Engineer: The target is a PepSY domain-containing protein from Rhodovarius crocodyli: MRRMLTIAGMGTLLLLGATHLAPAADDHERARRAFEAGEIRSLAEILTTVEERYLGRVIEAELEREDGIWQYEIKVQPPTGRPYKVEVNATTGEILRASGQAQERPR

The starting nanobody, numbered sequentially along its chain, is: EVQLVESGGGLVQAGGSLRLSCAASGSISNILAMGWYRQAPGKQRVVVASIDSFGFISYSNSVKGRFTISRDNAKNTVYLQMNSLKPEDTAVYYCWLLGIASGRYWGQGTQVTVSS

The predicted pose of the binder on its target:
Amino acid sequence: MRRMLTIAGMGTLLLLGATHLAPAADDHERARRAFEAGEIRSLAEILTTVEERYLGRVIEAELEREDGIWQYEIKVQPPTGRPYKVEVNATTGEILRASGQAQERPR
Amino acid sequence: EVQLVESGGGLVQAGGSLRLSCAASGSISNILAMGWYRQAPGKQRVVVASIDSFGFISYSNSVKGRFTISRDNAKNTVYLQMNSLKPEDTAVYYCWLLGIASGRYWGQGTQVTVSS
């Protein structure tokens, strides 16, 4: 039985679903494999690093791959002001940048 | 407000097992992560295990292969199965939870004592 009987419906549905889900699903599965390989540090470790340096409550965490680097994007709600973001290298734990009105803890 | 209640601690001989539970109650919208810390006498609090919304599970090197973290999402409960216990595992074990917009919450802790 050739796939021509369902090509338009199955191919189009799978391609659209695969296109929308494949980038997101591929990124998610890629991230999982990287974590299992030891290339990504745990969220708990990263949150500890951020909370030691920055004032506020962590309210969101995203894991992204940019320019071949895995990074956590951590959104922090300070005691006063708007939320700001802290980007952390997920492999090394190094803080890459803080954007917005970031508020560092006193040393 | 979220409340965390730990249970399952106690006294056990070396080589034994314990299972800790931590139930979260109250208004919890989304949980980013849950896990366990421990603090031994005279030492700093250290991470033991965590499980997050990405599906990642992490253990400290000192407990890998002996401890297993798991979560029951329906009950907002996290468990720590502790096998092959050693005297150096003696500590107060704290549950923690990170919720979106709610911040980080801590339990009161449960004592685990491992005798030789």

Analyst: No binder here has been made or tested, so all structures and binding effects are predictions.

Engineer: The nanobody's F54, in CDR2, rests against target L43, A61, E62, L63 and Y72. If we change F to V at position 54, do we lose affinity?

Analyst: Yes, predicted affinity falls, and no reliable binding pose emerges. Valine's short, branched side chain may fit this largely hydrophobic patch poorly. We keep F54.

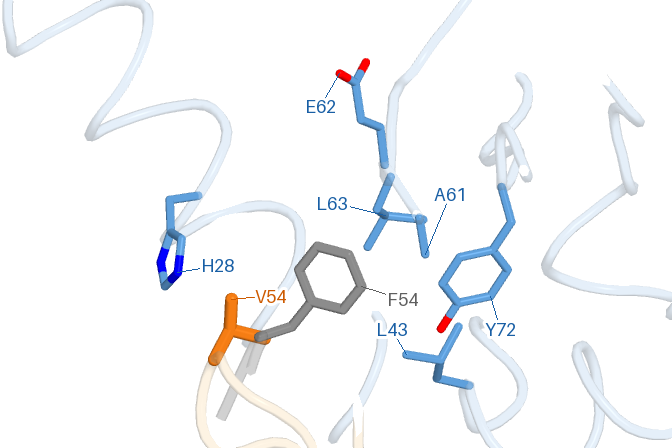
F to V at position 54, overlaid on the earlier pose near target L43, L63 and Y72, with the old side chain gray, the new one orange and target residues blue. In every panel, a dashed line is a polar contact in that particular model; the description keeps to bonds found in a majority of the models.

Engineer: S102, in CDR3, grazes target R57. Is S to N at position 102 likely to hurt the interaction?

Analyst: No, the predicted interaction stays about the same. Asparagine makes no lasting target contact, and serine probably had little to lose. Serine stays.

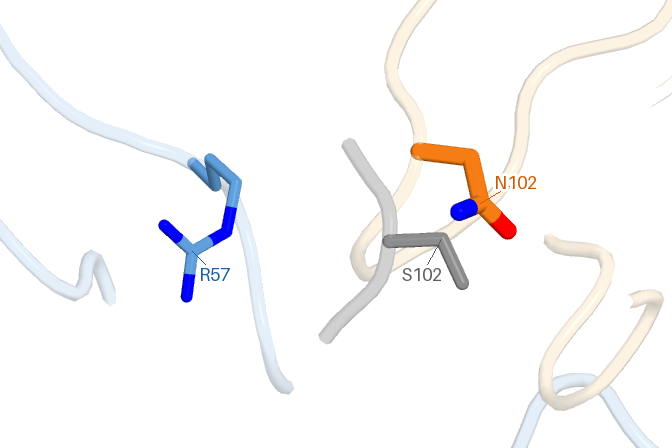
S to N at position 102, with target R57.

Engineer: G99, also in CDR3, has no consistent target contact. How does G to I at position 99 compare with the best design so far?

Analyst: It probably outperforms it, and we carry I99 forward. Isoleucine makes no consistent contact either, and binder F56 loses its packing against target R32, so contacts don't explain the gain. Replacing flexible glycine may steady the loop.

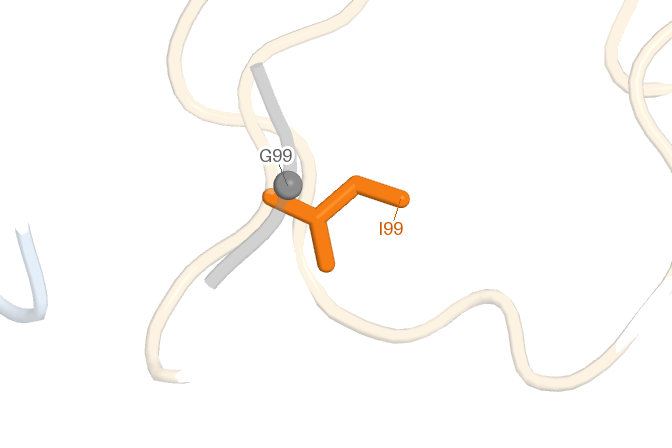
G to I at position 99, with no target residue near enough to draw.

Engineer: F56, in CDR2, lies against target F35 and L63. Is F to L at position 56 likely to harm binding?

Analyst: Yes, it is likely harmful, and the mutant has no dependable pose. Leucine is hydrophobic too, but may lack the broad, flat face needed to cover these residues. F56 stays.

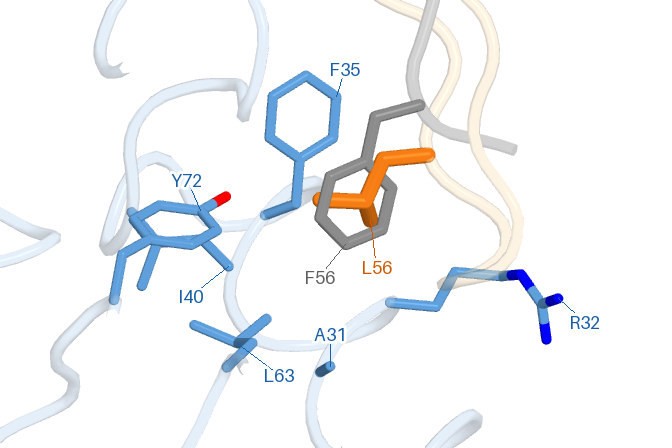
F to L at position 56, with target residues including F35 and L63.

Engineer: L32, in CDR1, brushes target I7, L43, V58 and A61. Is binding lost with L to V at position 32?

Analyst: Yes, predicted binding declines, so we keep leucine. Yet valine packs against target I7 and L43, binder F54 gains a backbone hydrogen bond to target H28, and binder F56 regains target R32. These added contacts don't account for the decline.

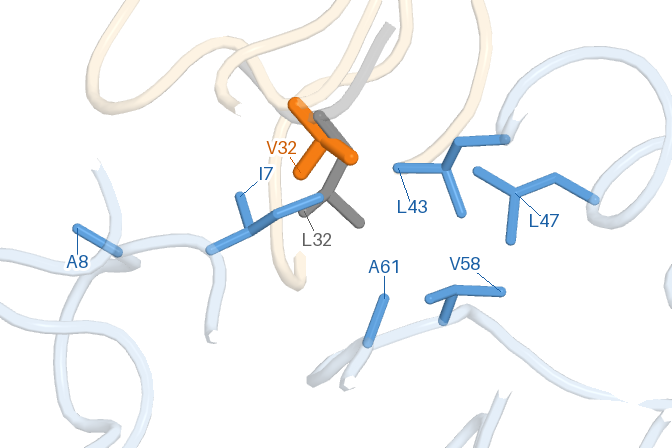
L to V at position 32, with target I7, L43, V58 and A61.

Engineer: D52, in CDR2, sits against target L43 and hydrogen-bonds to its backbone. Does D to T at position 52 cost affinity?

Analyst: Yes, predicted affinity falls sharply, with no trustworthy pose. Aspartate is well suited to accepting a backbone hydrogen bond, and branched, neutral threonine may not reproduce that fit. We keep D52.

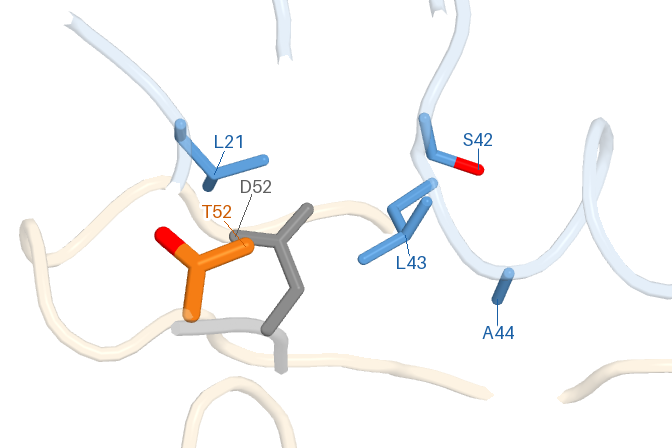
D to T at position 52, with target S42, L43 and A44.

Engineer: In CDR2, F56 contacts target F35 and L63, while S58 skims target F35 and S42. Would F to S at position 56 with S to R at position 58 hurt the interaction?

Analyst: Yes, it likely hurts a great deal, and the pose is uncertain. Losing the ring is a plausible cause, given the leucine mutant at 56, but arginine may contribute too. Neither is kept.

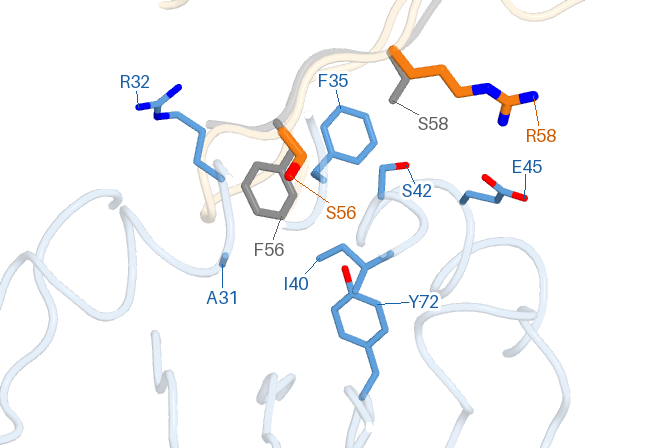
F to S at position 56 and S to R at position 58, with target R32, F35 and S42.

Engineer: L32 lightly touches target I7, L43, V58 and A61, and D52 bonds to the target's L43 backbone. Evaluate L to F at position 32 with D to I at position 52.

Analyst: The pair probably falls far below the best design so far, and gives no reliable pose. Isoleucine's side chain cannot hydrogen-bond, and the threonine mutant already suggests that 52 is sensitive. Phenylalanine's own effect is unknown. We drop both.

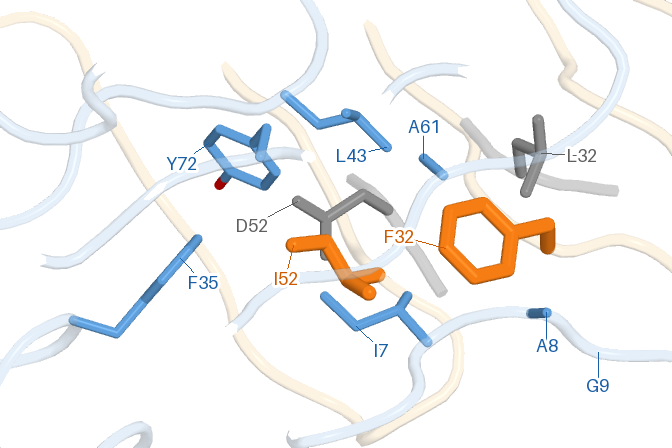
L to F at position 32 and D to I at position 52, with target I7, L43 and A61.

Engineer: S50, in CDR2, grazes target S42 and A44, and S102 now has a backbone hydrogen bond with target R57. Is S to F at position 50 with S to W at position 102 likely to be harmful?

Analyst: Yes, likely very harmful, with no convincing pose. Both mutations put large rings in place of small serines, so crowding is possible at either site. Both serines stay.

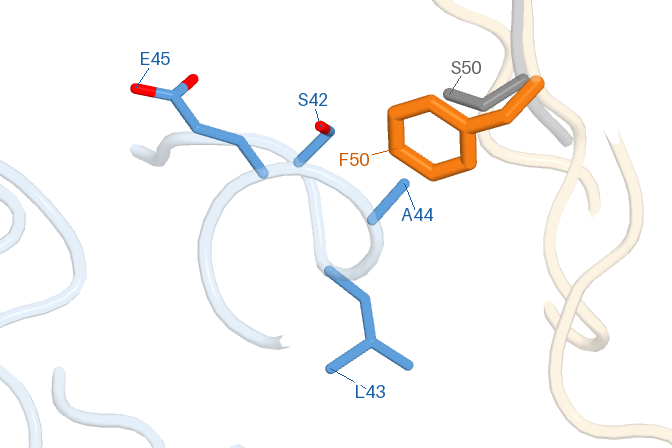
S to F at position 50, overlaid on the earlier pose near target S42 and A44.

Engineer: F54 currently contacts target L5, I7, L43, E62, L63 and Y72. Is binding lost with F to N at position 54?

Analyst: No, predicted binding is roughly preserved. Asparagine only brushes target L43, L63 and Y72, while binder F56 picks up target R32. So the ring is not essential. Valine's earlier loss may reflect its shape, since asparagine often suits tight turns, though that comparison predates I99. With no gain, F54 stays.

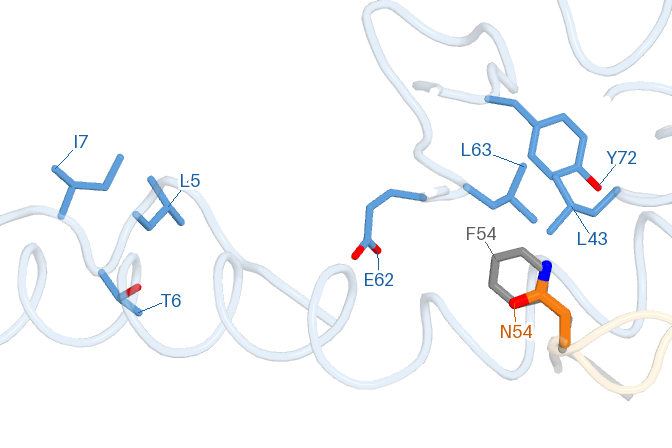
F to N at position 54, with target L43, L63 and Y72.

Engineer: S53, in CDR2, rests on target I7, and A101, in CDR3, skims target V58 and I59. If we change S to V at position 53 and A to G at position 101, do we lose affinity?

Analyst: Yes, predicted affinity falls, so neither is adopted here. Valine just grazes target L43, while glycine forms a backbone-to-backbone hydrogen bond with target V58. Losing the I7 contact might outweigh that bond, but the pair doesn't separate the effects.

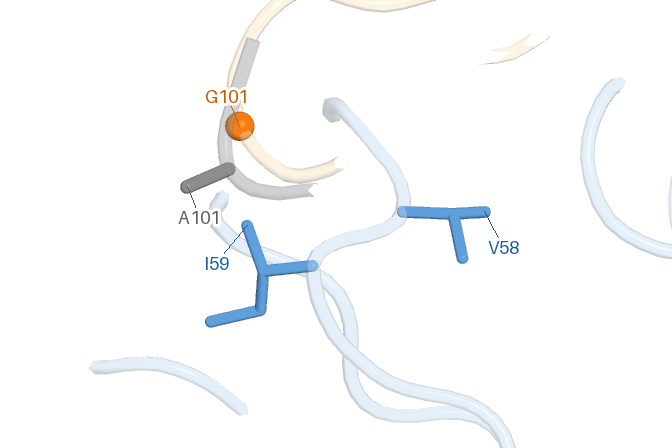
A to G at position 101, with target V58 and I59.

Engineer: Back to L32 and its light contacts with target I7, L43, V58 and A61. Would L to H at position 32 weaken the interaction?

Analyst: No, it probably stays about the same. Histidine packs against target E60 and A61 and hydrogen-bonds to the A61 backbone. Binder R104 gains target L47, but binder D52 and F54 stop packing against target L43. The gains and losses may cancel, and leucine stays.

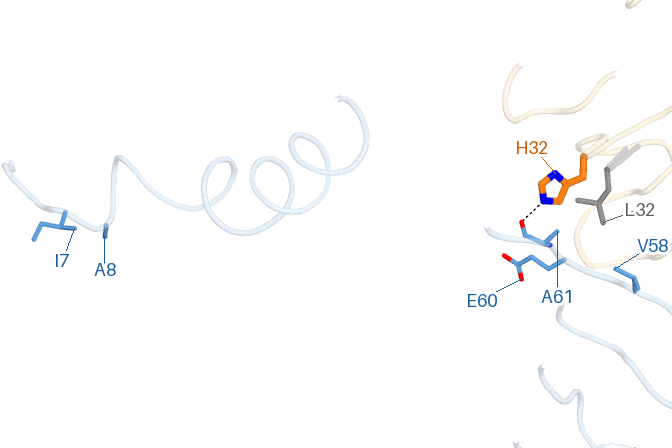
L to H at position 32, with target V58, E60 and A61.

Engineer: S50 lightly touches target S42 and A44, and I100, in CDR3, lies against target I59. Evaluate S to D at position 50 with I to A at position 100.

Analyst: This mutant probably outperforms the best design so far, and both mutations carry forward. Aspartate hydrogen-bonds to target S42 and packs against A44, while alanine still reaches target I59. A carboxylate suits a serine hydroxyl, which may explain the gain, though neither mutation is tested alone.

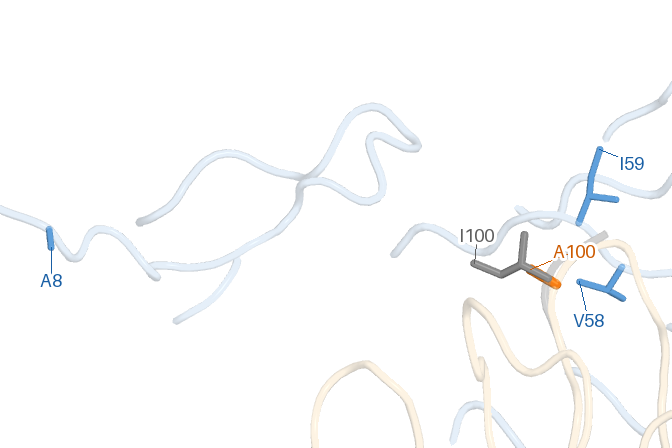
I to A at position 100, with target V58 and I59.

Engineer: In CDR3, L98 contacts target L47, and A101 now shares a backbone hydrogen bond with target V58. Is L to Y at position 98 with A to G at position 101 likely to harm binding?

Analyst: No, it is likely highly beneficial, and we keep both. Tyrosine packs against target L47, E51 and V58, and hydrogen-bonds to E51 and the V58 backbone. Glycine retains alanine's backbone bond. Binder S102 loses its bond to target R57, and binder R104 its salt bridge with target E51. Tyrosine's ring and hydroxyl plausibly bridge the target's helix and strand, but glycine may share the credit.

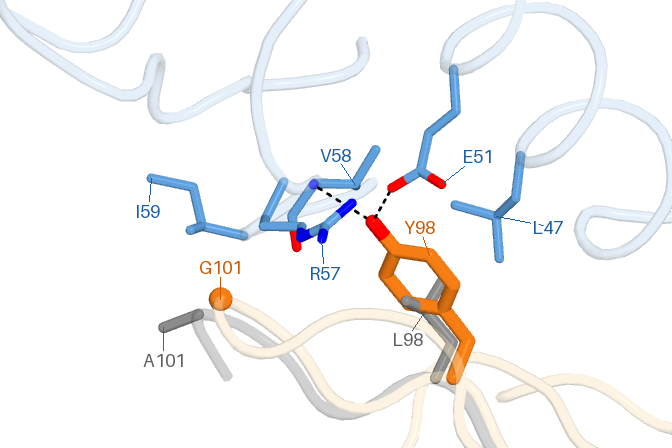
L to Y at position 98 and A to G at position 101, with target L47, E51 and V58.

Engineer: Y98 now spans target L47, E51 and V58, and G101 bonds to the V58 backbone. Is binding lost with Y to N at position 98 and G to V at position 101?

Analyst: Yes, predicted binding declines, so Y98 and G101 stay. Asparagine keeps target L47 and the E51 hydrogen bond but loses V58. Valine keeps the backbone bond, adds one with target R57 and packs against target I59. Binder R104 regains its salt bridge, while binder F54 loses target A61. Asparagine may be too short to span the site, though valine could also strain the loop.

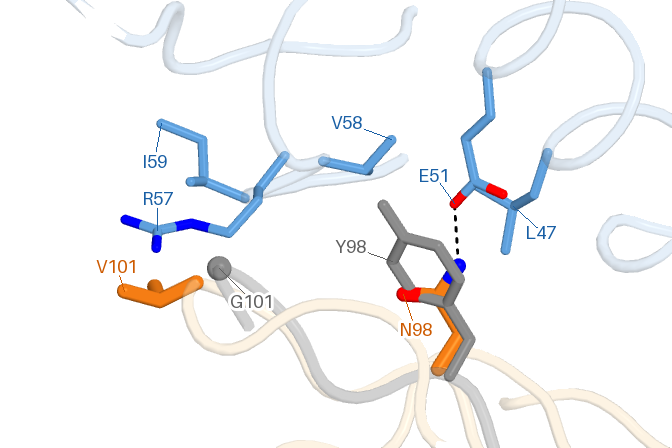
Y to N at position 98 and G to V at position 101, with target L47, E51, V58 and I59.

Engineer: S102 is back to grazing target R57. Does S to D at position 102 cost affinity?

Analyst: No, predicted affinity is about level. Despite its opposite charge, aspartate only brushes R57 and forms no salt bridge. This side chain probably contributes little, and serine stays.

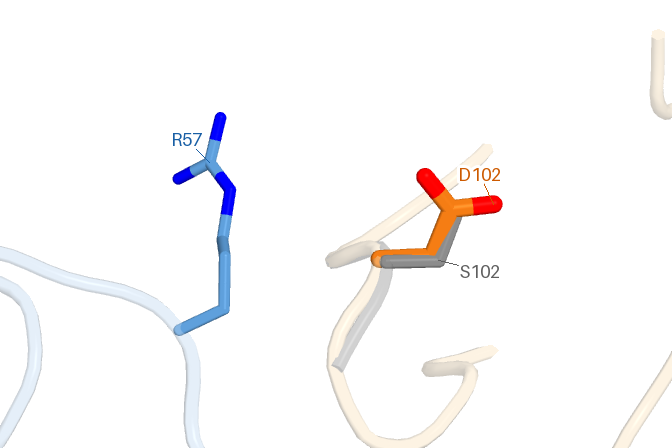
S to D at position 102, with target R57.

Engineer: S58 skims target F35 and S42. Is S to Y at position 58 likely to hurt the interaction?

Analyst: No, it should help, and we keep it. Tyrosine packs against target S42, perhaps covering surface that serine can hardly reach. The gain comes even though binder D52 loses its hydrogen bond to the target's L43 backbone and binder F56 loses target L63.

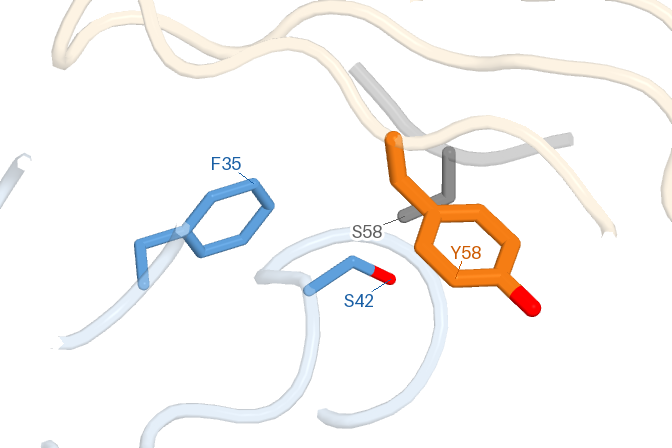
S to Y at position 58, with target F35 and S42.

Engineer: Which design is best overall?

Analyst: That last mutant, carrying D50, Y58, Y98, I99, A100 and G101. It is predicted to bind far better than the start, with a confidently modelled interface. Its sequence is: EVQLVESGGGLVQAGGSLRLSCAASGSISNILAMGWYRQAPGKQRVVVADIDSFGFIYYSNSVKGRFTISRDNAKNTVYLQMNSLKPEDTAVYYCWLYIAGSGRYWGQGTQVTVSS

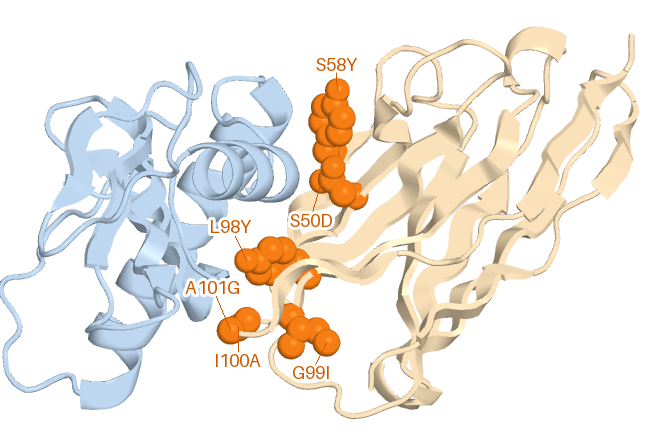
The final complex, with the target pale blue, the binder pale orange and side chains that differ from the start as orange spheres.

Engineer: What does this target want from a binder?

Analyst: The predictions favor CDR2 and CDR3 gripping neighboring patches. In CDR2, they favor an aromatic ring at 56 against the target's helical H28, A31, R32 and F35. Binder F54 covers target L43, E62, L63 and Y72, though asparagine is tolerated there. Around target S42, L43 and A44, they favor aspartates at binder positions 50 and 52 and tyrosine at 58.

In CDR3, they favor tyrosine at 98, linking target L47 and E51 to V58, with small residues at 100 and 101 along the target's V58 and I59 strand. Those choices, like D50, come from paired mutations. Isoleucine at 99 appears to help indirectly. Binder W96 rests on target A44, R104 hydrogen-bonds to target T48 and the A44 backbone, and L32 covers target L47 and V58.

The predictions argue against valine at 32 or 54, shrinking 56, threonine or probably isoleucine at 52, and large rings at 50 and 102 together. Swapping among small polar residues at 102 offers no predicted gain.